User: The target is an Mce family protein from Gordonia amarae, possibly a single domain of it: MLFTGNGDDDEAGRAQALAAATTGVTTMLTADPADAEGFADRVIGTSAGQRRDQLTAARDSLIDAARGLATPSTGNVIVAGLRSDPTDGDAEGSTAQALLVAEASDPELVGSTAQGDRITLSVRLLRTADGWRITGAVPVKAGS

The starting binder is a nanobody, numbered sequentially along its chain: EVQLVESGGGLVQAGGSLRLSCVASGITIDKRLMAWYRQPPGNERDWVATIIGSFAMYADSVKGRFTVSRDNAKNTLYLQMNSLEPEDTATYYCWDNREKIWGQGTLVTVSS

Structure prediction before any mutation:
């Protein structure tokens, strides 16, 4: 009967998950040494679950990483796609996985040494009461 | 002068374990963003793991087998490598983000 999944909620879930992944990756790659606290708080704010707890505990280290930059870092998502559909549309508790390609001036902020080159990130997401948030984000080799 | 000196590499059979050390001098490693990279023979340097304070991230190829940690009292970053595979053969490098410096590397050879 209704189980065939429905189009609007599933599409809203996919769109919102992808937007959150894009925002979160852009945030992780965009840091101004003059606003290192803002950087740390934005990275924490786009995260959920154990990742958010761990990043909150590491807040001073996030600030230190941004303050260590000689010039502001920039990041730009070129392409983003879901690797899996949300498990429960746009409902709280739904999860999704995404793959994003970004250009980054300081890719080491997410674990890569490539500068000016594209990096690929695998992102896990959770729909919280306040929207979609990142629960995991790691660089992967292209074509993996 | 700021230096990172890696050690603990060697020859090990597949399935074995090693712990690498990176001793820092000229900086205090507490709370810093630091990382391990590796360079397989004839290939480019690949990311292995990053630690930011107590937060750690791992490349998919090593997740569940490798653990990064630090001992602030010894000013030392560690990489515990378990369940080693021949594909883990590489020179392993320590990296400090703030100074943008590498250590000299320590060679790990995993034989089948």
């Amino acid at each position: 009967m209704l189980f065939t999944g429905n189009g609007d909620d599933d599409e809203a879930g996919r769109a919102q998950a992808l937007a959150a992944a894009t925002t979160g990756v852009t945030t992780m790659l965009t840091a101004d040494p003059a606003d290192a606290e803002g950087f740390a708080d934005r990275v924490i704010g786009t995260s959920a679950g154990q990742r958010r707890d761990q990043l909150t505990a590491a807040r001073d280290s996030l600030i230190d990483a941004a303050r260590g930059l000689a010039t502001p870092s920039t990041g730009n998502v070129i392409v983003a796609g879901l690797r899996s559909d949300p498990t429960d549309g746009d409902a709280e508790g739904s999860t999704a996985q995404a793959l994003l390609v970004a250009e980054a001036s300081d890719p080491e902020l997410v674990g890569s040494t490539a500068q000016g080159d594209r990096i690929t990130l695998s992102v896990r997401l959770l729909r919280t009461a306040d929207g979609w948030r990142i629960t995991g984000a790691v660089p992967v080799k292209a074509g993996s | 002068e700021v230096q990172l000196v890696e050690s603990g590499g060697g020859l090990v059979q597949a399935g074995g374990s090693l712990r690498l050390s990176c001793v820092a001098s000229g900086i205090t490693i507490d709370k810093r963003l630091m990382a391990w990279y590796r360079q397989p023979p004839g290939n480019e340097r690949d990311w292995v793991a990053t630690i930011i304070g107590s937060f750690a991230m791992y490349a998919d190829s090593v997740k569940g087998r490798f653990t990064v940690s630090r001992d602030n009292a010894k000013n030392t970053l560690y990489l515990q490598m378990n369940s080693l595979e021949p594909e883990d053969t590489a020179t392993y490098y320590c990296w400090d983000n703030r100074e943008k410096i590498w250590g000299q590397g320590t060679l790990v050879t995993v034989s089948s």

How does it sit on the target?

Expert: The poses and binding changes here all come from prediction, not measurement. The binder's CDR loops lie along a helical stretch of the target. In CDR1, Lys31 forms a salt bridge with target Asp60, and Leu33 rests on target Ala65. In CDR2, Ile52 covers target Ser61 and Leu62, Phe55 meets target Gln54 and Leu55, and Met57 lies against target Val110. Arg98 in CDR3 pairs with target Asp64. From the framework, Trp47 contacts target Gly111 and Pro139, and Asp46 pairs with target Lys141.

User: Taking the best design so far as the template at each step, what does R98L do? Binder Arg98 touches target Gly68 as well as pairing with Asp64.

Expert: The variant is a far poorer predicted binder. Leucine still reaches Gly68 but cannot form the salt bridge, which probably leaves the acidic Asp64 short of a partner.

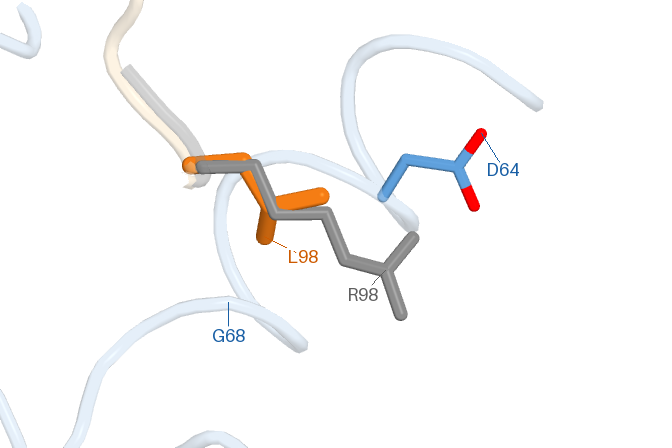
R98L beside target Asp64 and Gly68, with the old side chain gray, the new one orange and target residues blue. Here and below, any dashes link polar atoms that lie close in one sampled model; the description keeps to bonds found in a majority of the models.

User: What about L33E with N97G? Binder Leu33 sits on target Ala65, while Asn97 in CDR3 grazes target Ala65 and Glu108.

Expert: Together they make a much poorer predicted binder, with no reliable pose. A charge against alanine or a floppier CDR3 could be responsible, but the replacements cannot be judged separately.

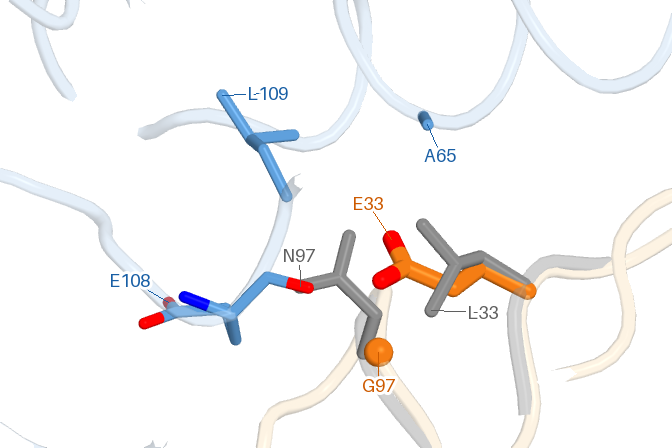
L33E and N97G, laid onto the template's pose, near target Ala65, Glu108 and Leu109.

User: Suppose R98L comes with K31R. Binder Arg98 pairs with target Asp64, and Lys31 engages target Asp60 and Ser61.

Expert: This is about as good a predicted binder as the template, which stays. Leu98 lies against target Ala65 and Gly68, while Arg31 keeps the backbone hydrogen bond to Ser61 and pairs with Asp64 instead of Asp60. Since R98L alone is so costly, Arg31 appears to compensate by supplying the missing charge.

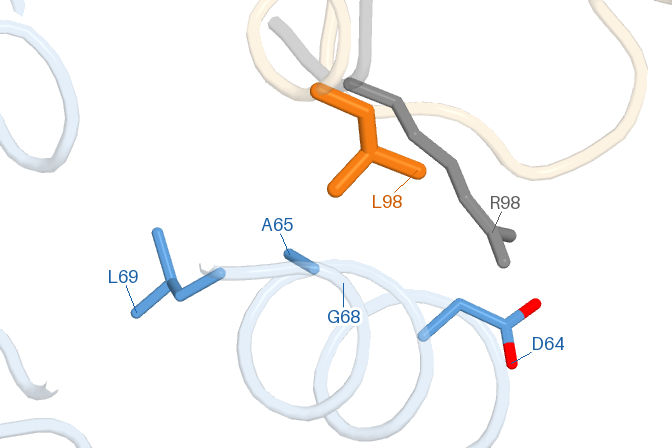
R98L with target Asp64, Ala65, Gly68 and Leu69.

User: And R98Y, at the binder arginine that meets target Asp64 and Gly68?

Expert: It gives a poorer predicted binder. Tyrosine keeps the Gly68 contact, but its uncharged ring seems an inadequate substitute for the salt bridge.

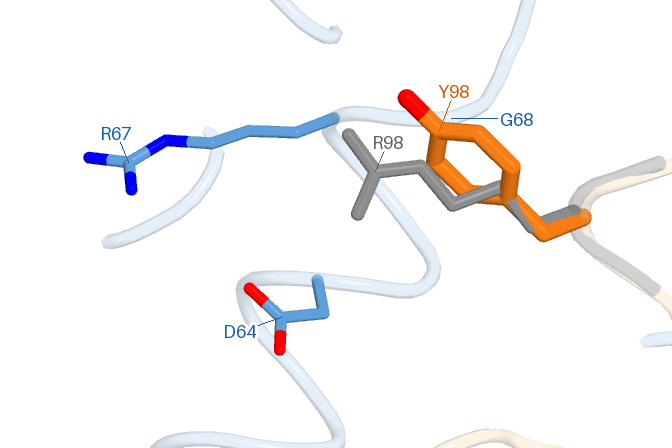
R98Y with target Asp64, Arg67 and Gly68.

User: How does N97P fare? Binder Asn97 only brushes target Ala65 and Glu108.

Expert: The result is a far poorer predicted binder that cannot be placed with confidence. Proline restricts the backbone and removes its amide hydrogen, which may distort CDR3.

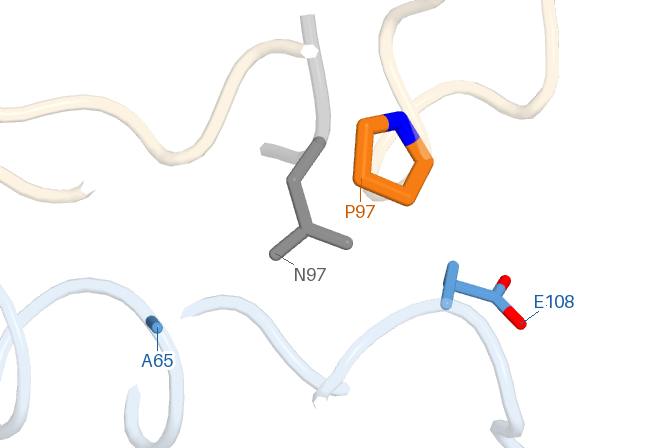
N97P near target Ala65 and Glu108.

User: In CDR2, binder Gly53 hydrogen-bonds through its backbone to target Ser61. What happens with G53K?

Expert: That makes a much poorer predicted binder, with no dependable pose. There may be no room for a side chain so close to the helix, or the loop may need glycine's backbone freedom.

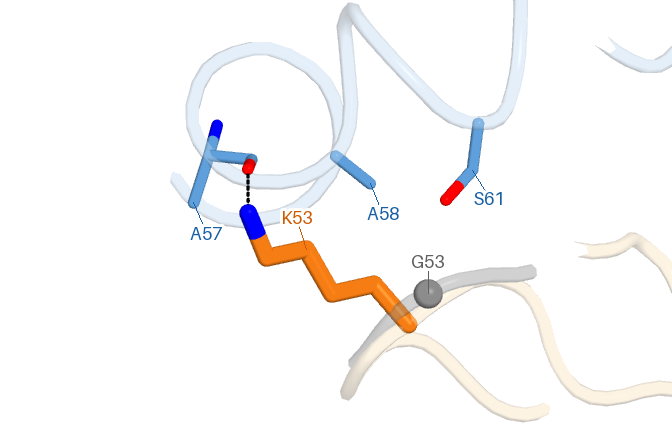
G53K near target Ala57, Ala58 and Ser61.

User: What of L33F with K100R? Binder Leu33 contacts target Ala65, and Lys100 in CDR3 skims target Leu69, Asp106 and Glu108.

Expert: The pair is a poorer predicted binder. Phe33 adds target Leu109, Arg100 forms salt bridges with Asp106 and Glu108, and binder Tyr37 reaches target Gly111, while Lys31 loses its pairing with target Asp60. These mostly favorable contacts do not explain the decline, and neither replacement can be singled out.

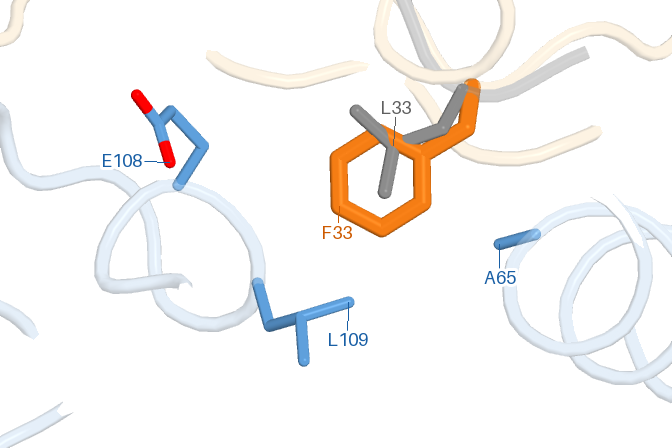
L33F with target Ala65, Glu108 and Leu109.

User: Next come S54T and A56I in CDR2. Binder Ser54 lightly touches target Ala57 and Ala58, and Ala56 has no lasting contact.

Expert: This variant is a better predicted binder and becomes the template. Thr54 adds only a faint touch on target Gln54, Ile56 makes no consistent contact, and binder Lys31 lets go of target Asp60. The contacts leave the gain unexplained. These beta-branched side chains might steady the loop, though their separate contributions are unknown.

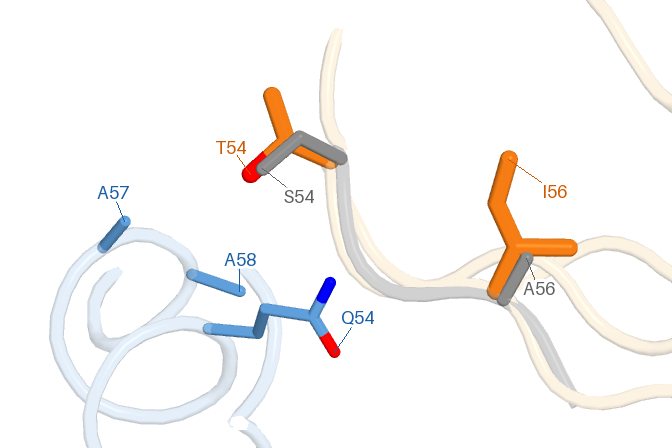
S54T and A56I near target Gln54, Ala57 and Ala58.

User: Does L33M change anything, where the binder's leucine lies on target Ala65?

Expert: It is an essentially equivalent predicted binder, so leucine stays. Methionine reaches both Ala65 and target Leu109, and binder Asp46 settles against target Lys141. Either flexible or branched aliphatic bulk seems to suit this nonpolar patch.

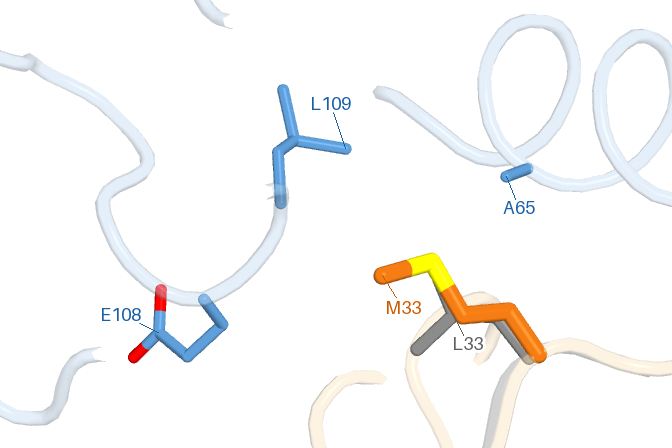
L33M with target Ala65, Glu108 and Leu109.

User: What does R98L do on this template, where binder Arg98 still pairs with target Asp64?

Expert: Here it yields a poorer predicted binder. Leu98 contacts target Ala65 and Gly68, and binder Met57 slips off target Val110. Again, nonpolar contact apparently fails to make up for leaving Asp64 unpaired.

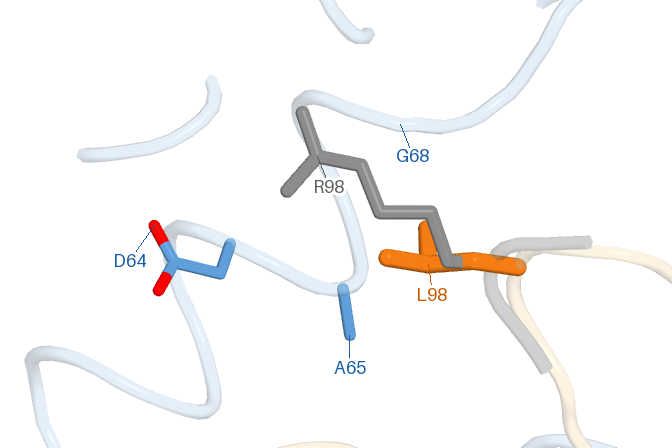
R98L with target Asp64, Ala65 and Gly68.

User: And K31R alone? Binder Lys31 now lies against target Ser61 and hydrogen-bonds to it through the backbone.

Expert: This is a better predicted binder, and it takes over as the template. Arg31 keeps that bond and pairs with target Asp64. Binder Arg98 gives up its own salt bridge there, and Gly53 loses its bond to Ser61. Arginine's long reach and broad charged tip may make position 31 the better place from which to serve Asp64.

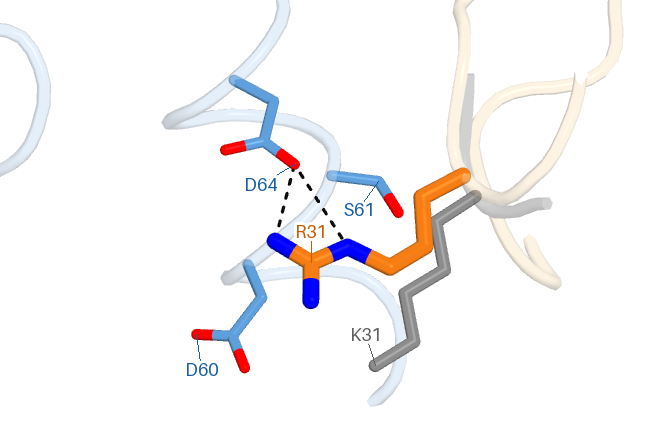
K31R with target Asp60, Ser61 and Asp64.

User: How about L33P with I52M? Binder Leu33 now covers target Ala65 and Leu109, and Ile52 covers target Ser61 and Leu62.

Expert: They produce a far poorer predicted binder without a trustworthy pose. Proline could disturb the backbone at the end of CDR1, or methionine could fit the helix badly. This step cannot tell which.

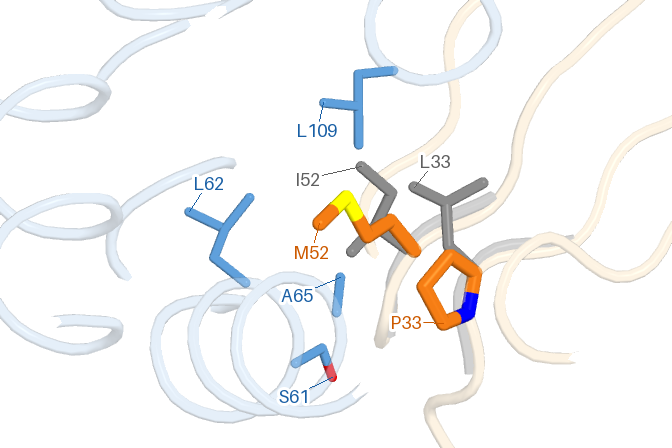
I52M and L33P, laid onto the template's pose, near target Ser61, Leu62, Ala65 and Leu109.

User: Binder Thr54 just grazes target Gln54, Ala57 and Ala58. What does T54R do?

Expert: It leaves a poorer predicted binder. Arg54 only brushes Ala58 and finds no acidic partner, although elsewhere binder Arg45 gains a backbone hydrogen bond to target Thr113. A compact residue may fit this edge better.

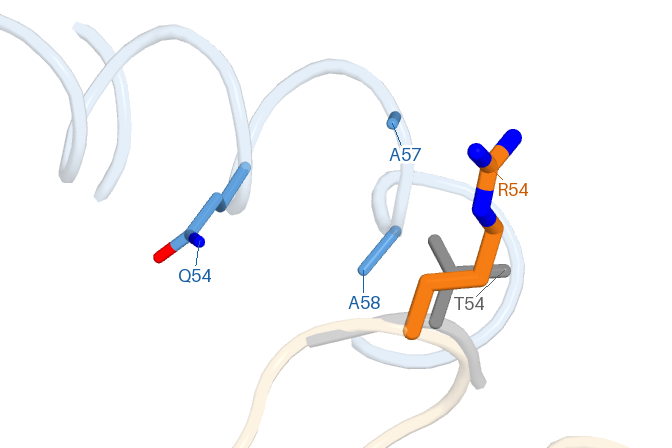
T54R near target Gln54, Ala57 and Ala58.

User: And T54I with R98G? Binder Thr54 has those same light contacts, while Arg98 touches target Gly68 and hydrogen-bonds to the backbone of target Asp64.

Expert: The combination is a much poorer predicted binder, and its placement is uncertain. Glycine strips away the arginine side chain and may loosen CDR3, while isoleucine removes a hydroxyl. Either could contribute.

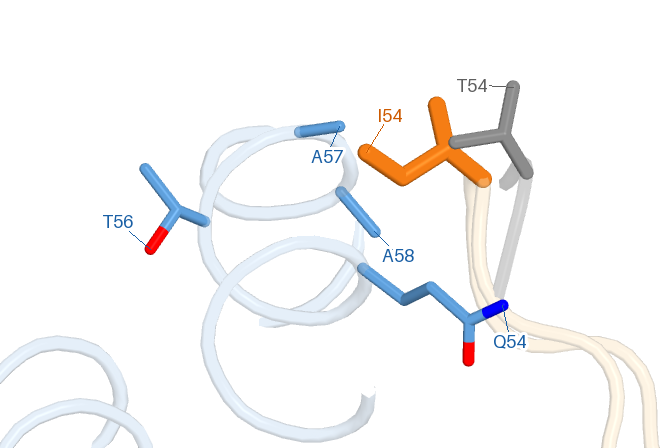
T54I, laid onto the template's pose, near target Gln54, Thr56, Ala57 and Ala58.

User: What about G53Y, now that binder Gly53 only skims target Ser61?

Expert: That is a far poorer predicted binder, lacking any convincing pose. The template already manages without this glycine's hydrogen bond, so crowding or backbone strain is the likelier reason, as with lysine.

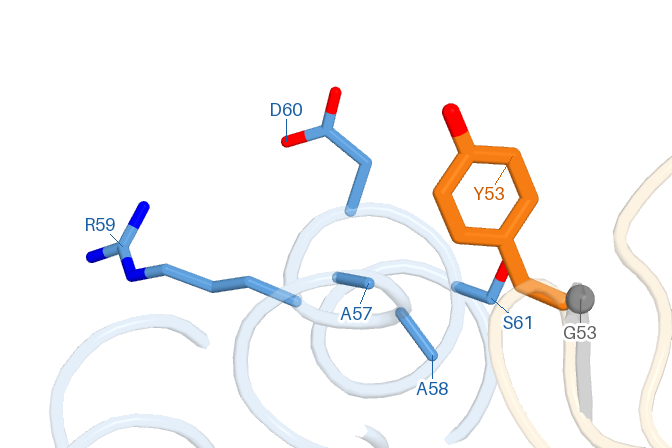
G53Y, laid onto the template's pose, beside target Ala57 through Ser61.

User: What does N97F do? Binder Asn97 now makes only slight contact with target Glu108 and Leu109.

Expert: It makes a better predicted binder and is carried forward. Phe97 nestles against target Ala65, Leu69, Asp106, Glu108 and Leu109. Its ring probably fills a partly nonpolar space between helices that asparagine leaves open, without proline's backbone restriction.

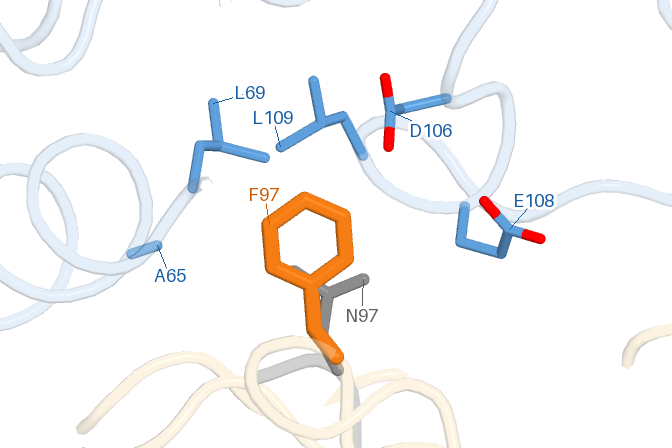
N97F with target Ala65, Leu69, Asp106, Glu108 and Leu109.

User: Which design comes out best overall?

Expert: The one carrying K31R, S54T, A56I and N97F. It is a far better predicted binder than the start, with a confidently modelled interface.

Its sequence is: EVQLVESGGGLVQAGGSLRLSCVASGITIDRRLMAWYRQPPGNERDWVATIIGTFIMYADSVKGRFTVSRDNAKNTLYLQMNSLEPEDTATYYCWDFREKIWGQGTLVTVSS

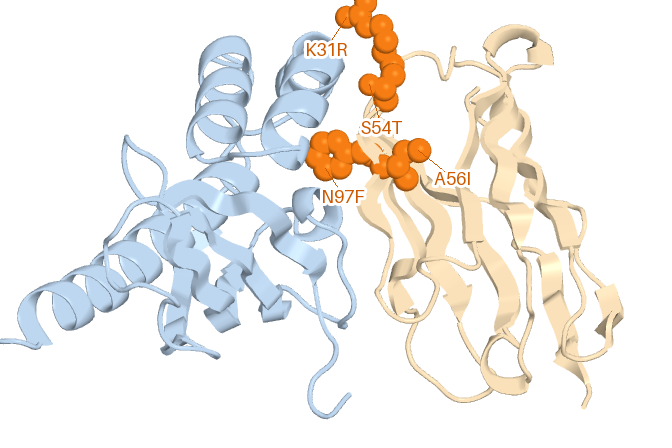
The final complex, with the target pale blue, the binder pale orange and side chains that differ from the start as orange spheres.

User: So what does this target want from a binder?

Expert: The predictions favor a positive partner for target Asp64, best supplied by binder Arg31, and nonpolar cover for target Ala65, Leu69 and Leu109. That comes from phenylalanine at binder position 97, with leucine or methionine at 33. In CDR2 they favor glycine at 53, and Thr54 together with Ile56.

Binder Ile52, Phe55 and Met57 provide further nonpolar contact, Trp47 spreads over target Gly111 to Thr113, Val138 and Pro139, and Trp95 meets target Glu108. Binder Asp46 and Lys100 pair with target Lys141 and Asp106. None of these is varied alone, so their individual importance is uncertain.

The predictions argue against large side chains at binder position 53, arginine at 54, proline at 97, and removing Arg98 when nothing else pairs with target Asp64. Glutamate or proline at 33 is also suspect, though each appears only alongside another replacement.